# A minibinder against a ketopantoate reductase domain

A lysine projected from a target helix into the binding site, between an exposed strand and a patch of nonpolar side chains. The target was the ketopantoate reductase C-terminal domain-containing protein of a Syntrophaceae bacterium, and its partner was an 82-residue minibinder. All structures and binding changes described here were computed, not measured.

Target sequence: MDILLQAKIDARLTGKISEALWTKYLLMCPLGSLTAATGKTYGALLANSDYRTMLRSMMEEVVAVAQAQNVHLPENAVDKTMAMVGSFDYNSKTSMQLDREKGRQTEVDTLTAYICRVGHETGVPTPVHDKVYRQLIP

Starting binder sequence: ERLYLIIDFTDGGFGHHLSKKVLIAETKKIISKFEALLNDPDVSKDDKKLLKKLLKATKELLKAVKSGKFYQFGGLIFVEVN

Folding the sequences together gives this model.
Amino acid sequence: MDILLQAKIDARLTGKISEALWTKYLLMCPLGSLTAATGKTYGALLANSDYRTMLRSMMEEVVAVAQAQNVHLPENAVDKTMAMVGSFDYNSKTSMQLDREKGRQTEVDTLTAYICRVGHETGVPTPVHDKVYRQLIP
Amino acid sequence: ERLYLIIDFTDGGFGHHLSKKVLIAETKKIISKFEALLNDPDVSKDDKKLLKKLLKATKELLKAVKSGKFYQFGGLIFVEVN
């Protein structure tokens, strides 16, 4: 419905709550983890080919973990999410990154660690999340 | 069978937990926007049909937020509706 988009209201009625939640994990876990670990803004991550590749790889890990949870995200989910990151201002920072910069506790246990744990429990490799997680913990 | 209202206060972006006070205020704003659209003669009948369902569900969400009986994650807020 274009009228909701024009009013800037992202509201919907759905029976597919798991798909909505995992679509958020697809953005939040890779981007939150990598921005917190590197200290880089969205634009800075995307401008560096190694970090851009890491971000995409982490999103692919989330898709695989979601599939192991019987949640089948659309085929273009990673491409859409990468494009969404690119649509934000170059100097954008995640709340996880800001918390770490201020010496506050981060959401590492509910984002980064969650993906690593579920991957381990389901036999899905999450090597890039694992590497980034090690950088985030003491 | 099970139906949820989902509102994304971040428009699909990165987000974190919102306070109860913020959620009440923002949910009331959405209710007002739906009511204004339902009174707009330029909004189609098909759109008004959907808006009526969303308005009813969003009023139920407001009650759920006030009572603490709702779910949120990453700027998504959701409640089961009937």

That lysine was the target's Lys24. Each candidate was made by mutating the baseline, the best binder up to that point, which changed only when mutations were carried forward.

## The binder's sheet and the loop beside Lys24

Candidate 1 combined p.Phe14Leu and p.Lys53Ile. The loop residue Phe14 had rested against target Met28, Gly32 and Thr94, while Lys53, in helix 2, grazed target Leu13. Predicted affinity was lower. Leu14 kept Met28 but exchanged the other partners for target Leu27 and Tyr42, and Ile53 stayed peripheral. The ring may have filled this patch better, though neither mutation was tested alone.

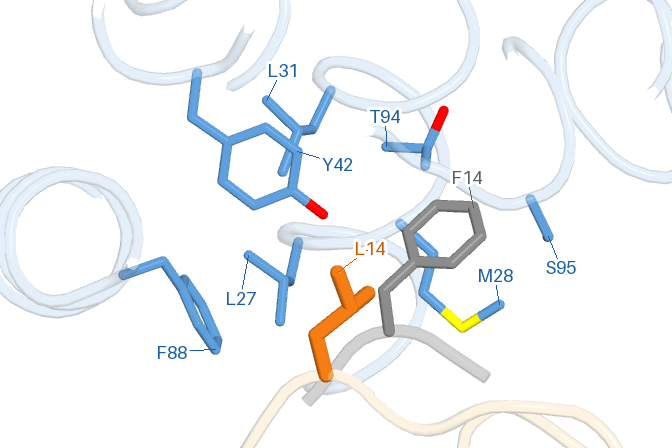
The p.Phe14Leu site, with the old side chain gray, the new one orange and target residues, including Leu27, Met28 and Tyr42, blue. In every panel, a dashed line is a polar contact in that particular model; a bond that most other predictions lack is treated as absent in the text.

Candidate 2 paired p.Asp8Phe with p.Leu54Glu. Asp8, in strand 1, had formed a salt bridge with target Lys24 and a backbone hydrogen bond with target Asp10. Leu54, in helix 2, had touched target Leu4, Arg12 and Leu13. Predicted affinity was far lower, and no reliable binding arrangement emerged. Removing a charge partner and placing a carboxylate among leucines were both plausible causes.

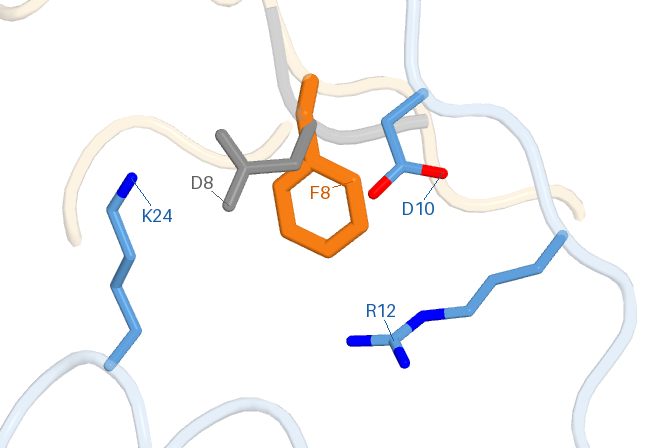
Binder p.Asp8Phe with target Asp10, Arg12 and Lys24.

Candidate 3 altered strand 3 with p.Leu76Met and p.Phe78Tyr. Leu76 had leaned on target Lys24, and Phe78 on target Ile17 and Leu21. The pair gave higher predicted affinity and was carried forward. Met76 now reached Leu21, while Tyr78 kept both of the ring's partners. A flexible chain beside an aromatic ring probably suited this helix face, but the contributions could not be separated.

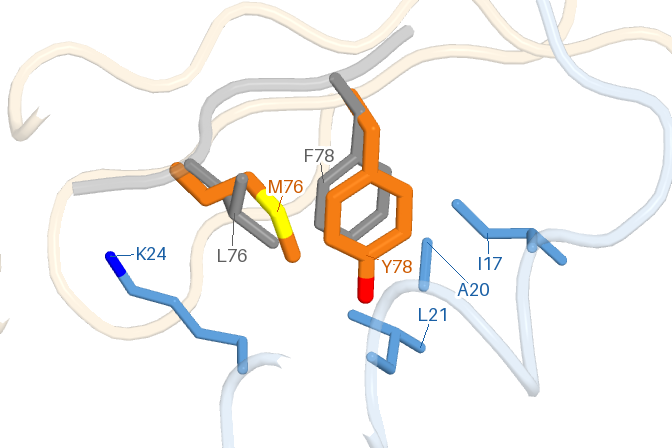
Binder p.Leu76Met and p.Phe78Tyr with target Ile17, Ala20, Leu21 and Lys24.

## The target's first helix and exposed strand

Candidate 4 introduced p.Asp47Glu in helix 2, where the aspartate had touched target Ile3. Predicted affinity was essentially unchanged. Glu47 met the same residue with the same charge, so the extra length apparently added nothing.

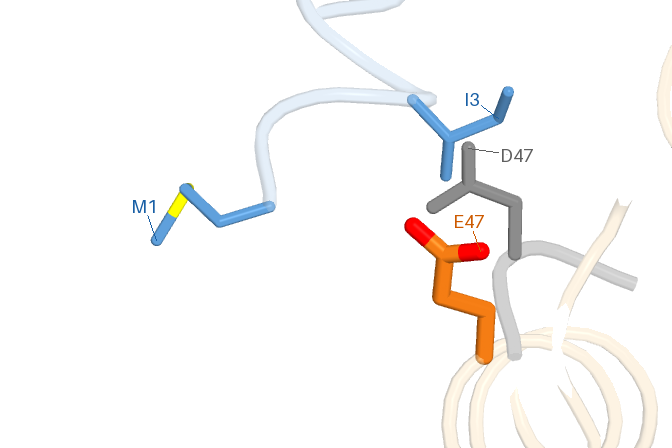
Binder p.Asp47Glu near target Met1 and Ile3.

In candidate 5, p.Leu37Pro accompanied p.Leu51Phe. Leu37, in helix 1, had contacted target Ile3, and Leu51, in helix 2, had only brushed target Leu4. The result was lower predicted affinity. Phe51 settled against Leu4, but Pro37 had no consistent partner. Proline lacks the amide hydrogen that a helix uses, and the resulting strain may have outweighed the added packing.

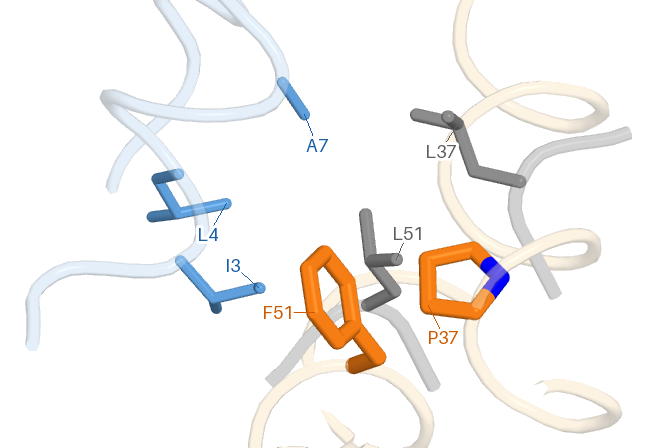
Binder p.Leu51Phe and p.Leu37Pro with target Ile3, Leu4 and Ala7.

Candidate 6 carried p.Leu5Ile, at a strand 1 position that lay against target Leu13. Predicted affinity came out higher, and the mutation was carried forward. Ile5 touched the same residue, so contacts did not explain the gain. Beta-branched side chains favor strands, and this one may have steadied the edge that paired with the target.

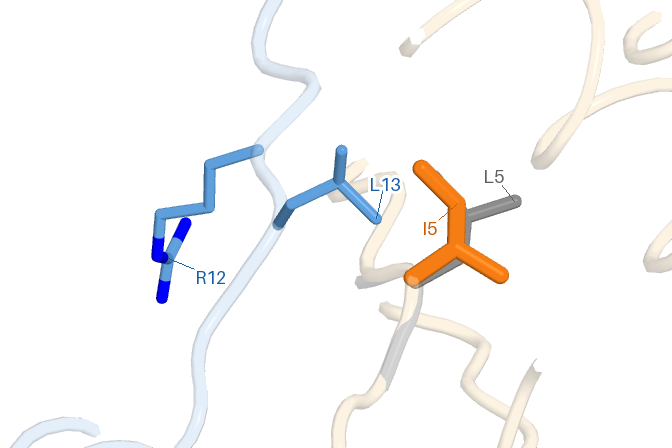
Binder p.Leu5Ile beside target Arg12 and Leu13.

Candidate 7 joined p.Ile5Glu to p.Gly74Gln. Ile5 had covered target Leu13, and the loop backbone at Gly74 had hydrogen-bonded to target Lys24. Predicted affinity was much lower, and the binder could not be placed with confidence. Either a charge against Leu13 or a side chain crowding the glycine loop could have been responsible.

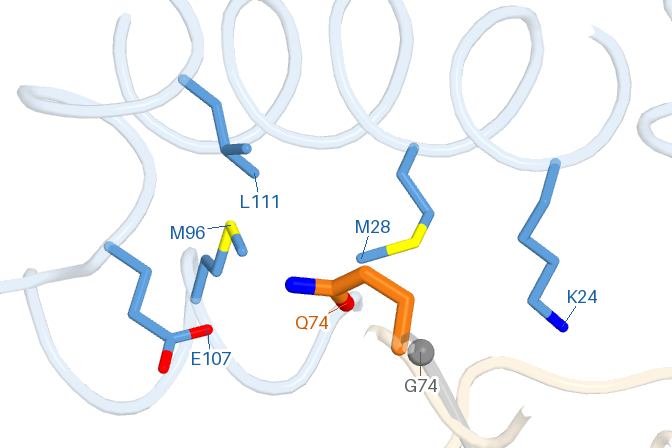
Binder p.Gly74Gln, laid onto the earlier design's pose, with target Lys24, Met28 and Met96.

Candidate 8 comprised p.Asp8Leu and p.Asp47Pro, replacing the aspartates that met target Lys24 and Ile3, respectively. It had lower predicted affinity than the baseline. Leu8 kept the backbone bond to target Asp10, but Lys24 lost both the salt bridge and its hydrogen bond from binder Thr10. Pro47 shifted to target Met1. The lost polar contacts were a likely cost, though a proline in helix 2 could also have contributed.

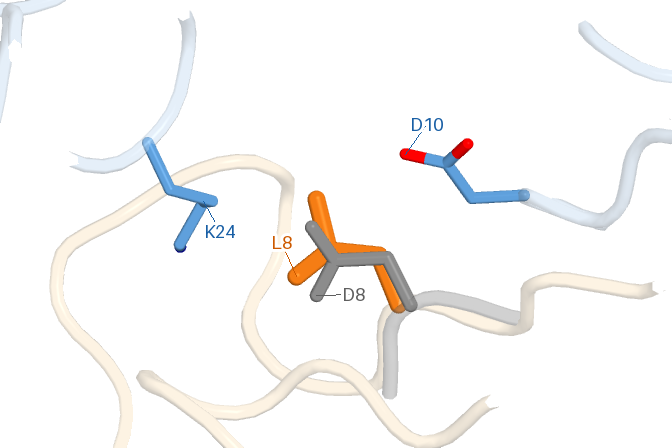
Binder p.Asp8Leu with target Asp10 and Lys24.

## The groove between the target's strand and the Lys24 helix

Candidate 9 made the strand 1 mutation p.Ile6Gln. Ile6 had shared a backbone hydrogen bond with target Arg12 and nestled against target Arg12, Thr14 and Ile17. Predicted affinity stayed about level. Gln6 preserved all of these contacts, suggesting that the position tolerated a polar tip. Nearby, binder Met76 gained target Ala20, while binder Tyr78 lost target Leu21.

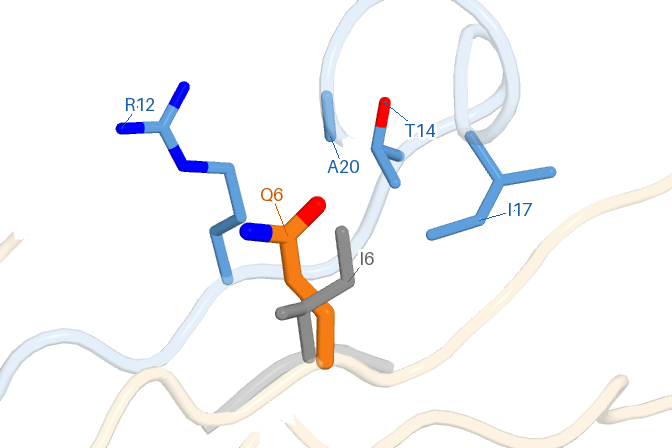
Binder p.Ile6Gln among target Arg12, Thr14, Ile17 and Ala20.

Candidate 10 combined p.Phe73Met and p.Val81Gln. Phe73, in strand 2, had lain across target Lys24, Tyr25 and Met28, and the loop residue Val81 had skimmed target Leu13. Predicted affinity hardly moved. Met73 traded Met28 for target Leu21, and Gln81 made fuller contact with Leu13. Methionine seemed large and nonpolar enough to stand in for the ring.

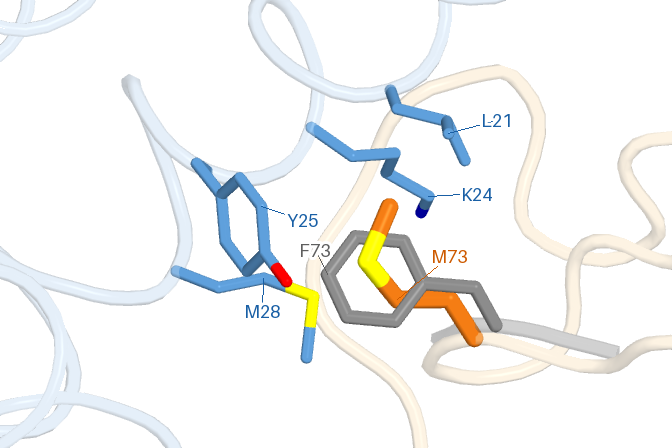
Binder p.Phe73Met with target Leu21, Lys24, Tyr25 and Met28.

In candidate 11, p.Tyr78Leu replaced the ring that spanned target Ile17 and Leu21. This lowered predicted affinity. Leu78 reached only Ile17, although binder Tyr71 picked up Leu21. Candidate 9 had lost the same contact without penalty, so the ring's overall size and shape probably mattered more than that contact alone.

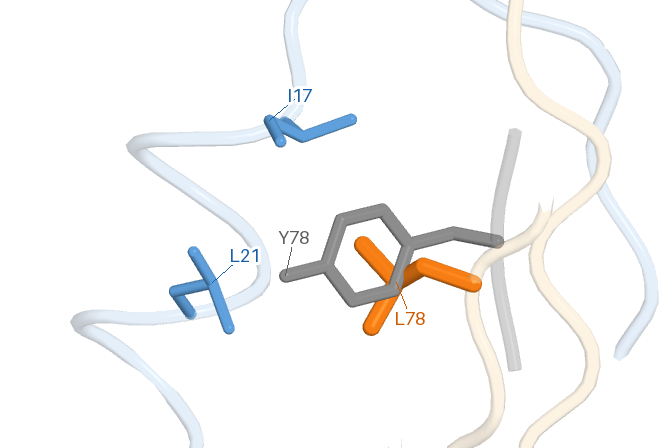
Binder p.Tyr78Leu beside target Ile17 and Leu21.

Candidate 12 paired p.Leu3Ile with p.Lys53Glu. The loop residue Leu3 had sat on target Leu13 and Thr14, and Lys53 at the fringe of Leu13. Predicted affinity roughly matched the baseline. Both new residues kept the old contacts, and position 53 was probably too peripheral for its charge to matter.

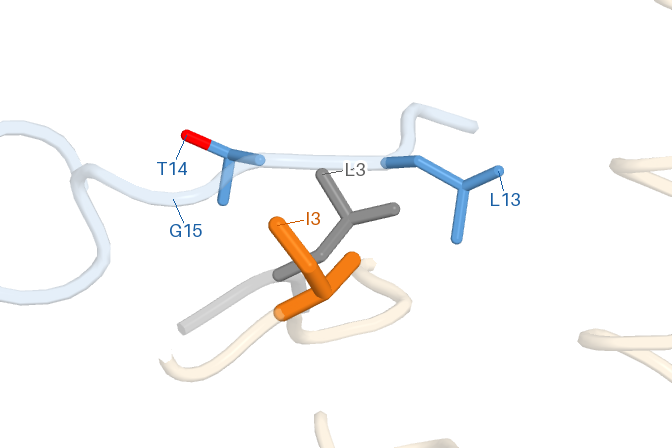
Binder p.Leu3Ile with target Leu13, Thr14 and Gly15.

Candidate 13 carried p.Asp8Ala alone. Asp8 had paired with target Lys24 while lying close to the negative charge of target Asp10. Predicted affinity was lower. Ala8 retained the backbone bond, but the salt bridge and binder Thr10's hydrogen bond to Lys24 disappeared, as they had with leucine. Holding the lysine appeared to be worth more than relieving repulsion from Asp10.

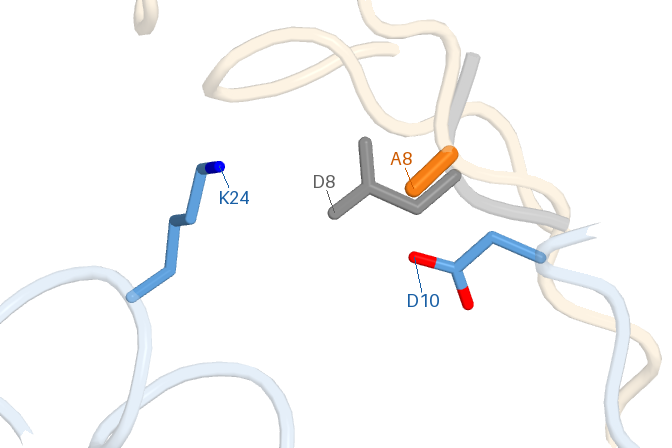
Binder p.Asp8Ala near target Asp10 and Lys24.

Candidate 14 brought together p.Arg2Val and p.Phe73Asp. Arg2, in the opening loop, had scarcely reached target Thr14 and Gly15, whereas Phe73 had covered target Lys24, Tyr25 and Met28. Far lower predicted affinity followed. Val2 remained marginal, Asp73 touched only target Leu21, and binder Asp8 lost its backbone bond to target Asp10. A short, charged group on a largely nonpolar patch was the likelier cause, though it was not isolated.

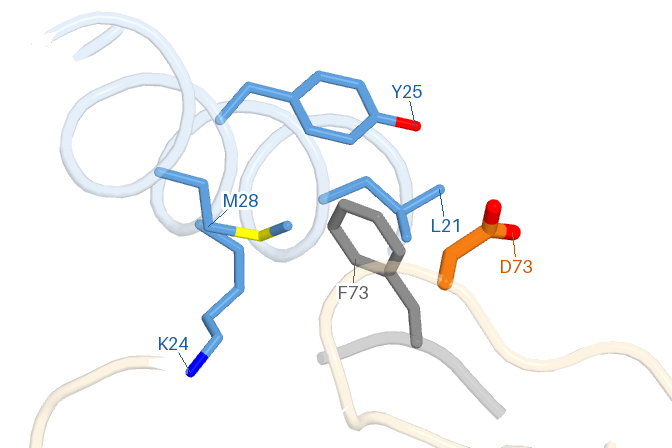
Binder p.Phe73Asp with target Leu21, Lys24, Tyr25 and Met28.

## The paired strands and their flanks

Candidate 15 contained p.Ile5His and p.His16Asn. Ile5 had rested on target Leu13, and the loop residue His16 on target Ser95. Predicted affinity came out lower. His5 still touched Leu13 and Asn16 hydrogen-bonded to Ser95, but binder Leu54 lost contact with Leu13. Histidine may have loosened that nonpolar cluster, although Asn16 could not be ruled out.

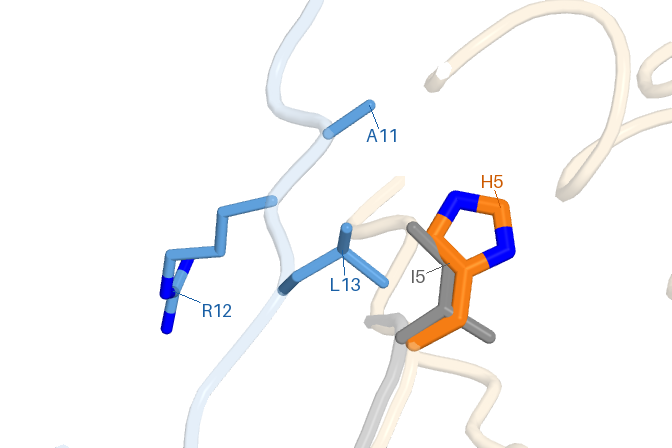
Binder p.Ile5His with target Ala11, Arg12 and Leu13.

Candidate 16 combined p.Gly13Asp and p.Asp47Phe. The loop backbone at Gly13 had hydrogen-bonded to target Lys24, and Asp47 had contacted target Ile3. Together they lowered predicted affinity. Phe47 covered target Ile3 and Leu4, but binder Leu54 lost Leu4. Asp13 gave up the Lys24 bond and merely grazed target Lys93 and Ser95. The loop may have needed glycine's flexibility to approach the lysine.

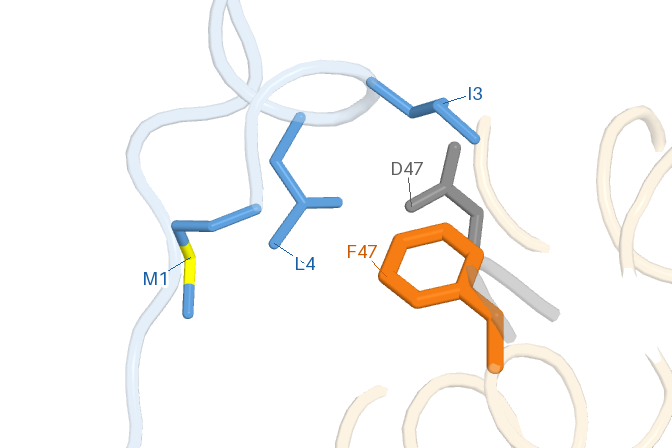
Binder p.Asp47Phe near target Met1, Ile3 and Leu4.

Candidate 17 paired p.Tyr4Leu with p.Leu54Val. Tyr4, in strand 1, had made a backbone hydrogen bond with target Thr14 and leaned on target Ile17. Leu54 had bridged target Leu4, Arg12 and Leu13. Predicted affinity was much lower, and the modelled complex was too uncertain to assign contacts. Both replacements were nonpolar but smaller, which suggested that size or shape mattered at one or both positions.

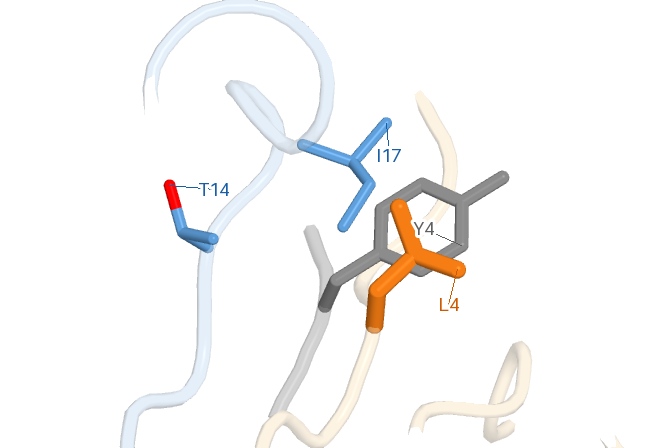
Binder p.Tyr4Leu beside target Thr14 and Ile17.

## The whole interface

The best design overall was candidate 6, carrying p.Leu5Ile, p.Leu76Met and p.Phe78Tyr. Its predicted affinity was far higher than the starting binder's, and its interface was modelled with confidence.

Final binder sequence: ERLYIIIDFTDGGFGHHLSKKVLIAETKKIISKFEALLNDPDVSKDDKKLLKKLLKATKELLKAVKSGKFYQFGGMIYVEVN

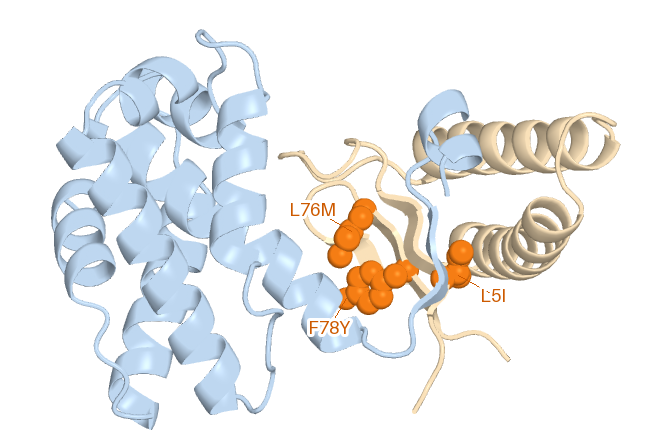
The final complex, with the target pale blue, the binder pale orange and side chains that differ from the start as orange spheres.

The predictions favored a binder strand that paired with target Thr14, Arg12 and Asp10 through the backbones of positions 4, 6 and 8, with isoleucine at 5 against target Leu13. They also favored surrounding target Lys24 with the binder's Asp8 carboxylate, Thr10, and the backbones of Gly13 and Gly74.

On the neighboring helix face, they preferred a large nonpolar side chain at binder position 73 and an aromatic ring at 78, best as tyrosine alongside Met76. Keeping binder Tyr4, Phe14, Leu54 and both glycines was supported only by paired mutations. Glutamine at 6, isoleucine at 3 and glutamate at 47 or 53 were tolerated without gain. The predictions argued against removing the charge at 8 or the ring at 78 and, less certainly, against helical prolines and acidic side chains at 5, 54 or 73.